The binder, an antibody Fv, covered two short helices on a bacterial Cro/C1-type helix-turn-helix DNA-binding protein, the loop between them, and part of a later helix. This surface mixed exposed backbone with small polar, hydrophobic and charged side chains. All structures and binding effects here were predicted rather than measured, and may be mistaken.

Target: MMSEKIRLVLAKKDKSKAWLADQLGWSTSNLYNKFKRDNFSEKELVEIAKVLDCKFEANFVLNDSGEKF

Starting design: VH: QVQLVQSGAEVKKPGASVKVSCKASGYSLTRYGISWVRQAPGQGLEWMGWISALLRRANYAQKLQGRVTMTTDTSTSTAYMELRSLRSDDTAVYYCARLDFSGGIGYALWGRGTLVTVSS VL: DIQMTQSPSSVSASVGDRVTITCRASQGVRNVLAWYQQKPGKAPKLLIYAASSLQSGVPSRFSGSGSGTDFTLTISSLQPEDFATYYCQQLFDLPTTFGGGTKVEIK

Backbone model:
Amino acid sequence: MMSEKIRLVLAKKDKSKAWLADQLGWSTSNLYNKFKRDNFSEKELVEIAKVLDCKFEANFVLNDSGEKF
Amino acid sequence: QVQLVQSGAEVKKPGASVKVSCKASGYSLTRYGISWVRQAPGQGLEWMGWISALLRRANYAQKLQGRVTMTTDTSTSTAYMELRSLRSDDTAVYYCARLDFSGGIGYALWGRGTLVTVSS
Amino acid sequence: DIQMTQSPSSVSASVGDRVTITCRASQGVRNVLAWYQQKPGKAPKLLIYAASSLQSGVPSRFSGSGSGTDFTLTISSLQPEDFATYYCQQLFDLPTTFGGGTKVEIK
């Protein structure tokens, strides 16, 4: 779950969810709802990663060939 | 030392535009978003919007949508707020502000303010 | 928008008095609330963040309490330099909004 990974990074950096919301230009309530529902979009995850000074990576890996996209 | 340095006072006529600058000194402008807050004479504080140089994105108060533009120039470490189609009730002190480095929730760092007077 | 209602609008007090200022939010804001002091001609100064956390460099006579909708700023023993206007701000929802202010006057 991406919510849990984001929580771990926030804890590592000693930052609150409210801080993250401000850095994203989100309301704190919106971010709390995103955490509750675990419904972050890829675009949101890219922005979260920038704010947290992280890389975000995601791939489709084909089962028949191992090819990554 | 960490500070936000704002441009000087301005006098404008109704219908004109004003562009206020806010230079981030002692830290990287890309590390924190900048909020703009204004205060009319003898009145309380009103949030105008927020901009992130890192995310290249701004959010504006609905009341000001269409009249305000916020930009940044990372080469000069400066945020800008432009307010167009000025009216007399836009007379105010305009502040830039941001959160503390510690991740505390509140604007710990403020510019000294820029007085914009709109008079006919 | 979340409205922040401060009371009283002004208070007249003597040096050494205990001063209490309240702030009520029209909706719950958890603990995402800040208090500011503003003196004439100056920018606001952050006193309290997260409802009850004292900002670095702020005297311990200032304290904040509350959560949800009802918040309090207390000055335990008023000093001459505390003559100012005080504002609360909710940072829970956008637009972030400020209370109307409480002017503290030295009697």

Numbering runs sequentially along each chain. Binder residues are marked heavy or light, and the rest belong to the target. Each variant was made from, and compared with, the template, meaning the best design so far.

## Heavy 54

Heavy L54→G removed a CDR-H2 side chain that lay against K50 and V51. The change was computed to be unfavorable, and the binder could no longer be placed reliably. Leucine probably supplied useful nonpolar cover for the valine and the lysine's carbon chain, and glycine may also have loosened the loop.

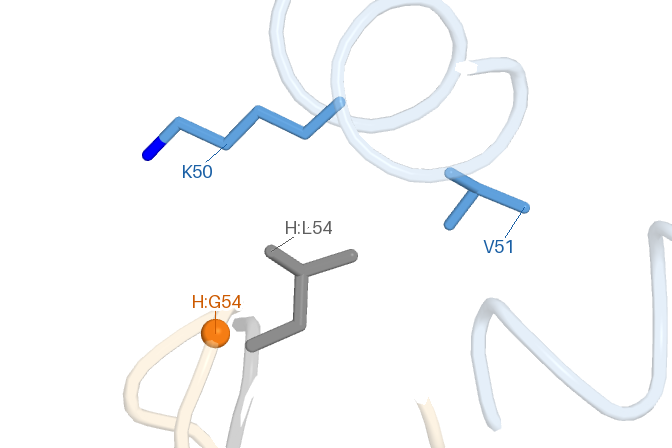
Heavy L54→G near K50 and V51, with the old side chain gray, the new one orange and target residues blue. Only one of the repeated predictions is pictured each time, with dashes for its possible hydrogen bonds; the discussion ignores those that don't recur across predictions.

## Heavy 55

Heavy L55→F enlarged a residue nestled among L24, E47, K50 and V51. Computed binding stayed about level. The ring kept those neighbors and reached Q23. Elsewhere, heavy CDR-H1 gained backbone hydrogen bonds to W19 and Q23, while heavy W50 and light F92 lost some packing, so gains and losses may have canceled.

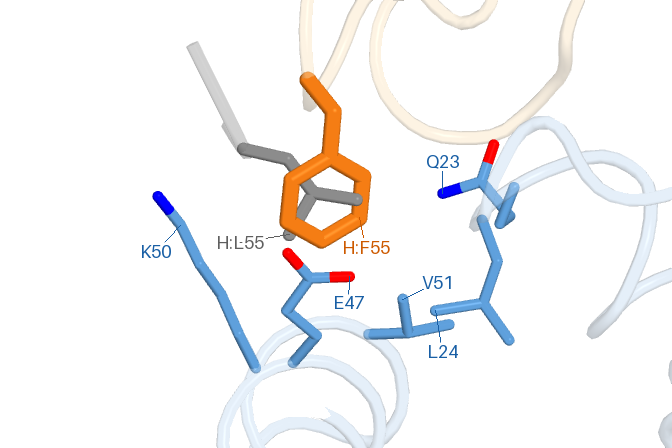
Heavy L55→F with Q23, L24, E47, K50 and V51.

## Heavy 52 and 57

Heavy S52→Y was paired with heavy R57→I. The serine had no stable contact, whereas the arginine formed a salt bridge with E47 and a hydrogen bond to the L24 backbone. The calculation strongly disfavored the pair and gave no dependable binding mode. Isoleucine can make neither polar interaction, and tyrosine may have crowded the interface, but their effects could not be separated.

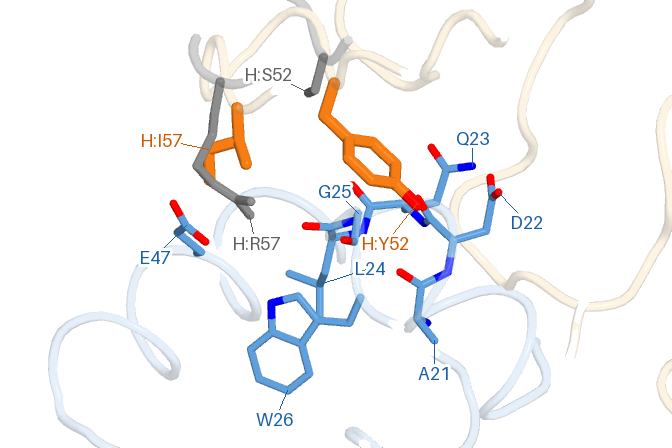
Heavy S52→Y and R57→I, laid onto the earlier pose, near D22, Q23, L24 and E47.

## Heavy 58

Heavy A58→T altered a CDR-H2 residue with no lasting hold on the target. Predicted binding was essentially unchanged. Threonine also stayed clear of the target, which probably explains the tolerance, although heavy L99 picked up a contact with W19.

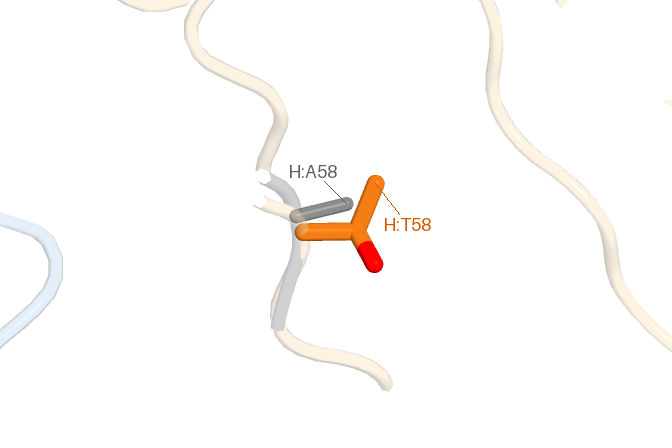
Heavy A58→T, with no target residue close enough to be drawn.

## Heavy 55 and light 92

Heavy L55→H, in the patch around L24 and V51, came with light F92→K. The CDR-L3 phenylalanine had rested on T28, S29 and Y32, with backbone hydrogen bonds to the first two. Computed binding went down sharply, and the placement became uncertain. Both changes put polar groups where hydrophobic ones had packed, so either could have been responsible.

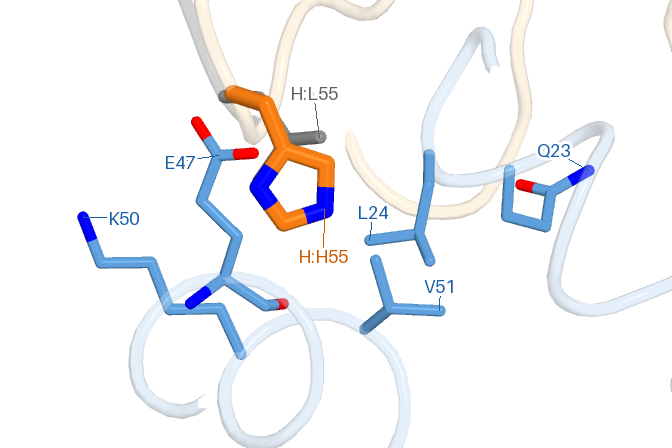
Heavy L55→H, laid onto the earlier pose, beside L24, E47, K50 and V51.

## Heavy 52

Heavy S52→D put a negative charge in place of the serine, which made no regular target contact. This variant was predicted to bind far more weakly, and no trustworthy complex emerged. Lost contacts could not explain this. Given the earlier tyrosine variant, the space near Q23, L24 and V51 may suit only a small, neutral residue.

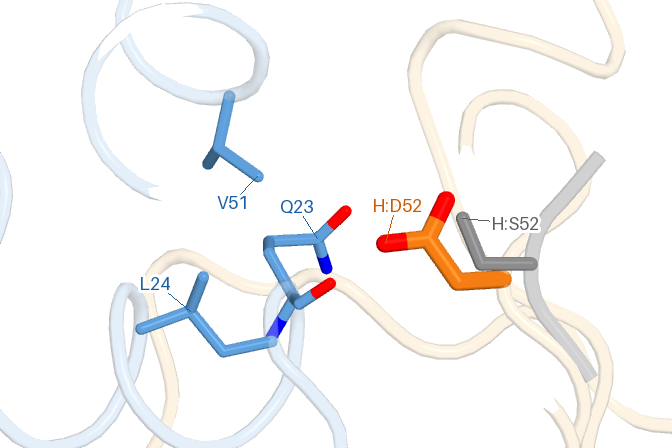
Heavy S52→D, laid onto the earlier pose, near Q23, L24 and V51.

## Heavy 102

Heavy S102→N changed a CDR-H3 residue that only grazed K15. The calculation was indifferent to it. Asparagine made the same marginal contact, as might be expected of a polar swap at the rim.

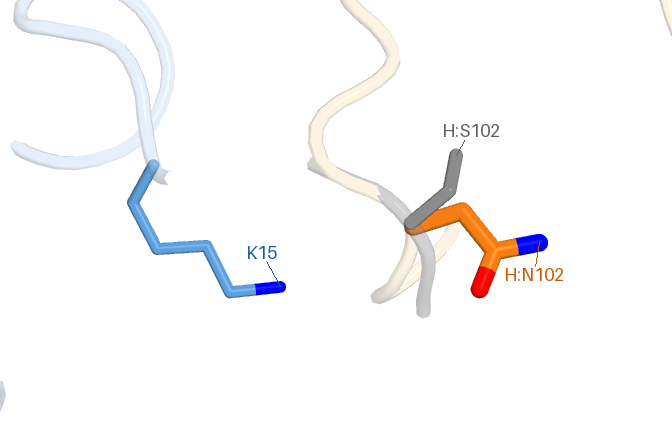
Heavy S102→N next to K15.

## Heavy 33

Heavy G33→P replaced a CDR-H1 glycine that just brushed Q23. The change was predicted to improve binding and entered the template. Proline sat against Q23, although light D93 lost its hydrogen bond to S27. The compact ring probably filled a small gap and may have stiffened the loop.

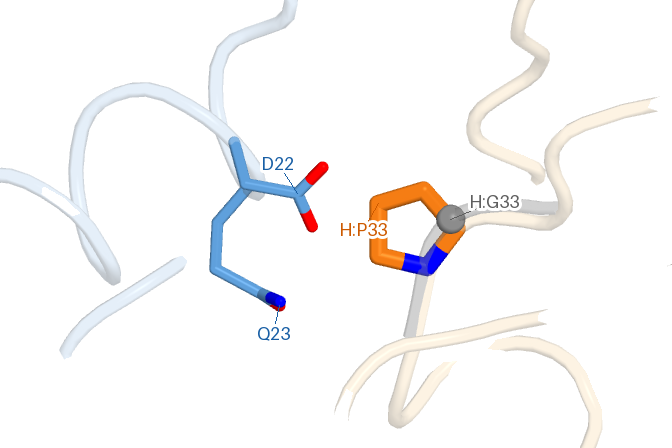
Heavy G33→P beside D22 and Q23.

## Heavy 33, lysine

Heavy P33→K exchanged the ring lying against Q23 for a long, charged side chain. It was computed to be highly unfavorable, leaving the binder's position unresolved. Although the acidic D22 was nearby, there was probably too little room for lysine.

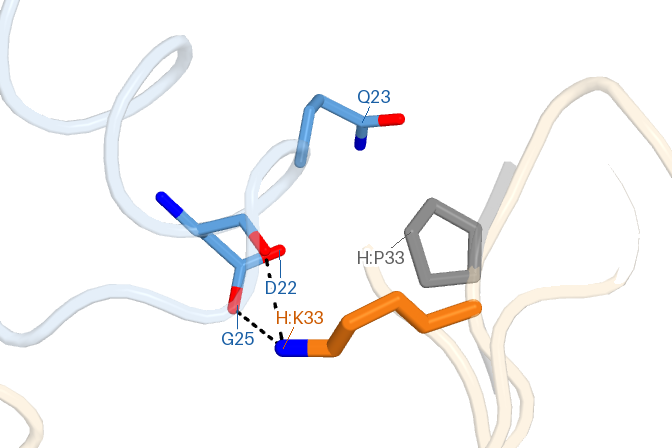
Heavy P33→K with D22, Q23 and G25.

## Heavy 33, isoleucine

Heavy P33→I offered Q23 a branched hydrocarbon in place of the proline it touched. Computed binding fell steeply, with no reliable fit to the target. Hydrophobicity alone did not appear sufficient here, and small size or backbone shape probably mattered more.

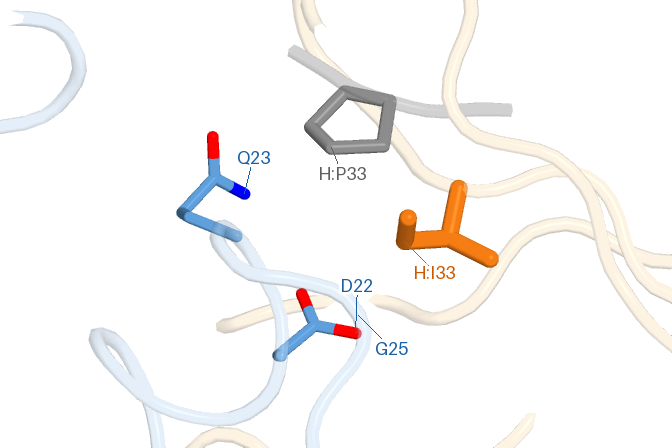
Heavy P33→I with D22, Q23 and G25.

## Light 32 and 92

Light V32→Y was combined with light F92→W. The CDR-L1 valine scarcely reached T28, while the phenylalanine now lay on T28 and S29, bonded to both through its backbone. The calculation favored the pair, and both changes were carried forward.

Light Y32 packed against A18 and T28 and hydrogen-bonded to the target's Y32. Light W92 kept the backbone bonds and also reached that target tyrosine. Light D93 regained its bond to S27, while heavy F101 lost a backbone bond to K15 and heavy I105 lost contact with W19. The larger aromatics probably covered this surface better, though neither was tested alone.

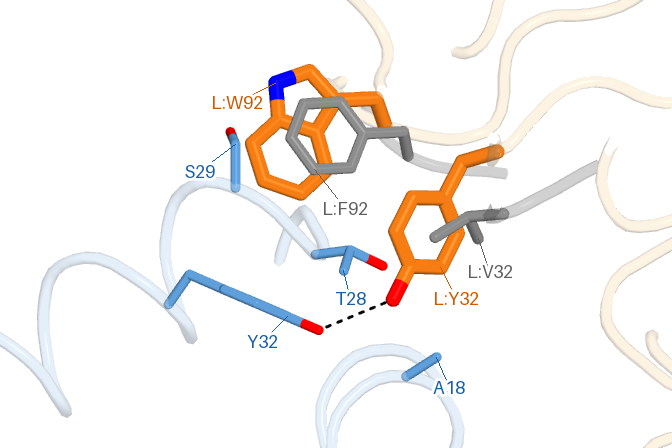
Light V32→Y and F92→W against the target's A18, T28, S29 and Y32.

## Heavy 33 and 50

Heavy P33→L, at the Q23 contact, was made with heavy W50→L. The tryptophan had covered L24 and G25 and donated a hydrogen bond to the D22 backbone. Together they were predicted to impair binding severely, and no convincing arrangement was found. Leucine cannot donate that side-chain bond, but added bulk at heavy 33 might have been enough by itself.

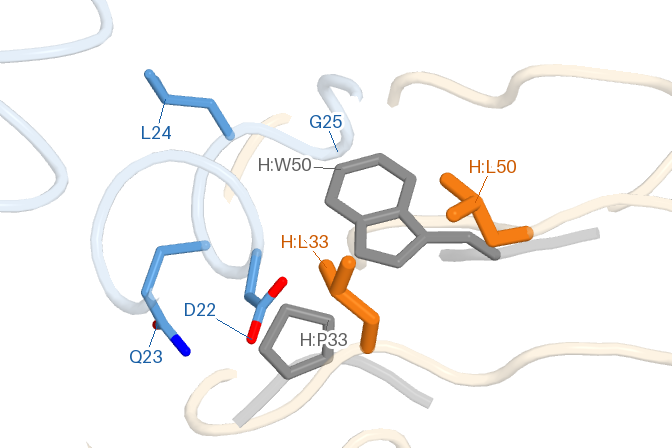
Heavy P33→L and W50→L along D22, Q23, L24 and G25.

## Heavy 105

Heavy I105→Y replaced a CDR-H3 residue that leaned on A18. The variant was predicted to bind more tightly and became the template. Tyrosine gave up the A18 packing and only skimmed S16, so the contacts did not explain the gain.

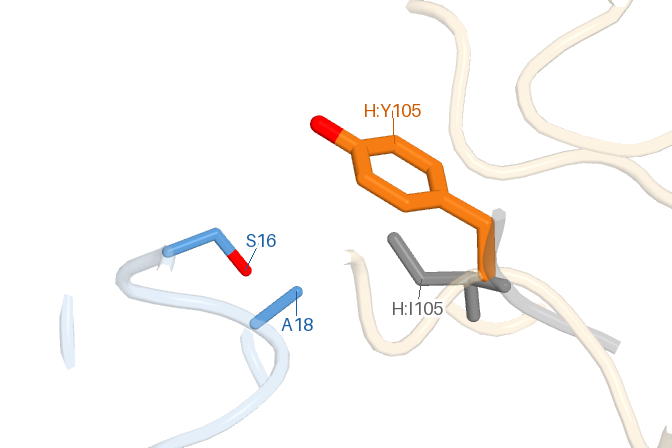
Heavy I105→Y near S16 and A18.

## Heavy 59 and light 94

Heavy N59→T and light L94→T both bordered the target's loop. The asparagine had hydrogen-bonded to the G25 backbone, and the leucine had lain across W26 and S27. The pair was heavily disfavored by the calculation. Heavy T59 made only a glancing contact with G25, and light T94 kept S27 but lost W26. Both threonines were probably too short, though the share of each was unknown.

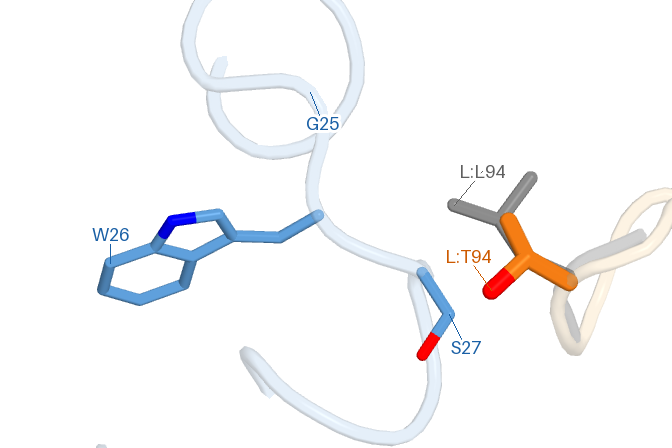
Light L94→T beside G25, W26 and S27.

## Light 93

Light D93→E lengthened a side chain that hydrogen-bonded to S27 and S29. Computed binding hardly moved. Glutamate made only faint contact with the two serines, suggesting that those bonds added little net strength, perhaps because water competes for them.

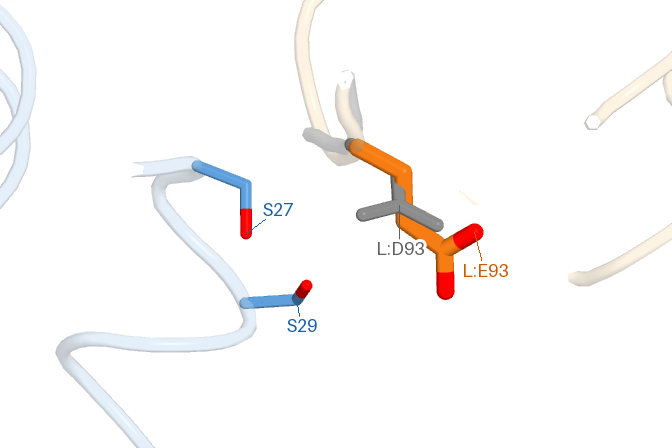
Light D93→E with S27 and S29.

## Heavy 56 and 101

Heavy R56→G accompanied heavy F101→P. The arginine had no persistent target partner, and the phenylalanine lightly touched W19. The result was computed to be roughly neutral, and the template stood. Glycine made no stable contact either, while proline settled against W19. Neither original side chain seemed essential.

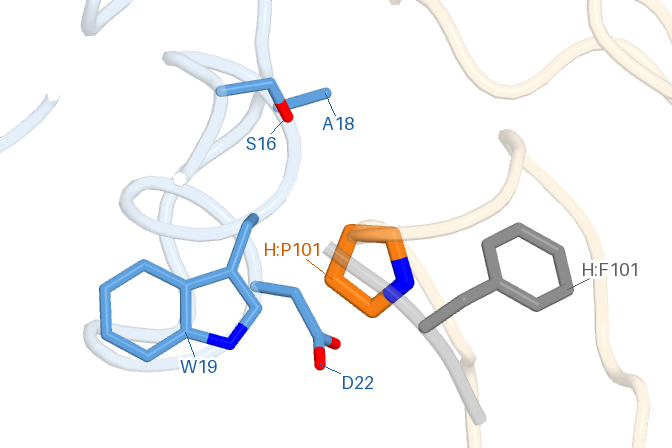
Heavy F101→P, with the old binder laid onto the new pose, near S16, A18, W19 and D22.

## Heavy 34 and 99

Heavy I34→L changed a residue without a firm target contact, and heavy L99→S changed one that pressed against D22. Predicted binding remained much the same, so neither was kept. Heavy L34 stayed off the target, while heavy S99 hydrogen-bonded to D22, possibly making up for the lost packing.

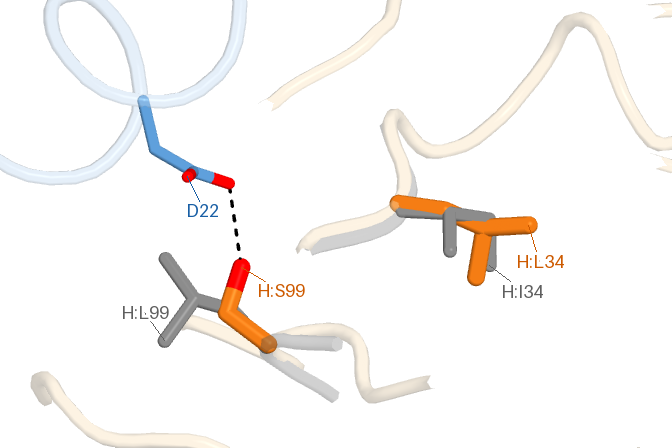
Heavy I34→L and L99→S, with D22.

## What the predictions favor

The best design carried heavy G33→P, heavy I105→Y, light V32→Y and light F92→W. It was predicted to bind far more tightly than the start, with a confidently modelled interface.

Final design: VH: QVQLVQSGAEVKKPGASVKVSCKASGYSLTRYPISWVRQAPGQGLEWMGWISALLRRANYAQKLQGRVTMTTDTSTSTAYMELRSLRSDDTAVYYCARLDFSGGYGYALWGRGTLVTVSS VL: DIQMTQSPSSVSASVGDRVTITCRASQGVRNYLAWYQQKPGKAPKLLIYAASSLQSGVPSRFSGSGSGTDFTLTISSLQPEDFATYYCQQLWDLPTTFGGGTKVEIK

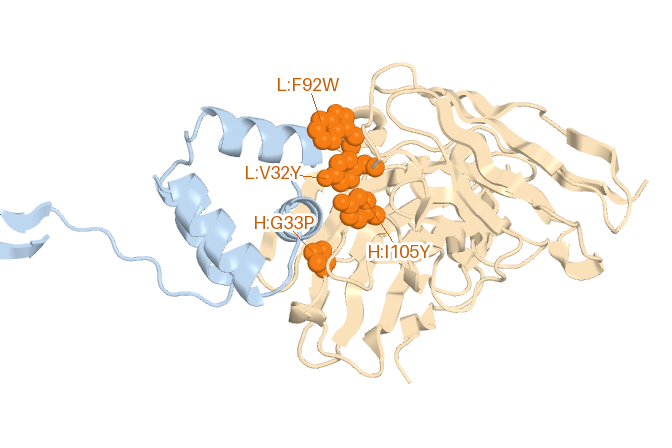
The whole final complex, with the target pale blue, the binder pale orange and side chains that differ from the start as orange spheres.

The predictions favored hydrophobic cover around L24, K50 and V51, with leucine at heavy 54 and leucine or phenylalanine at heavy 55. Against Q23 they favored proline at heavy 33. Around the target's T28, S29 and Y32 they favored large aromatics at light 32 and 92 together. Tyrosine was preferred at heavy 105, for unclear reasons.

Heavy W50, R57 and N59 bonded to the exposed backbone from D22 to G25, heavy R57 also paired with E47, and light L94 covered W26. These looked worth keeping, although each was changed only in a pair. Heavy 34, 56, 58, 99, 101 and 102 and light 93 tolerated the substitutions tried.

The calculations argued against long or branched side chains at heavy 33, charge or bulk at heavy 52, glycine at heavy 54, and polar replacements at heavy 55 and light 92 together.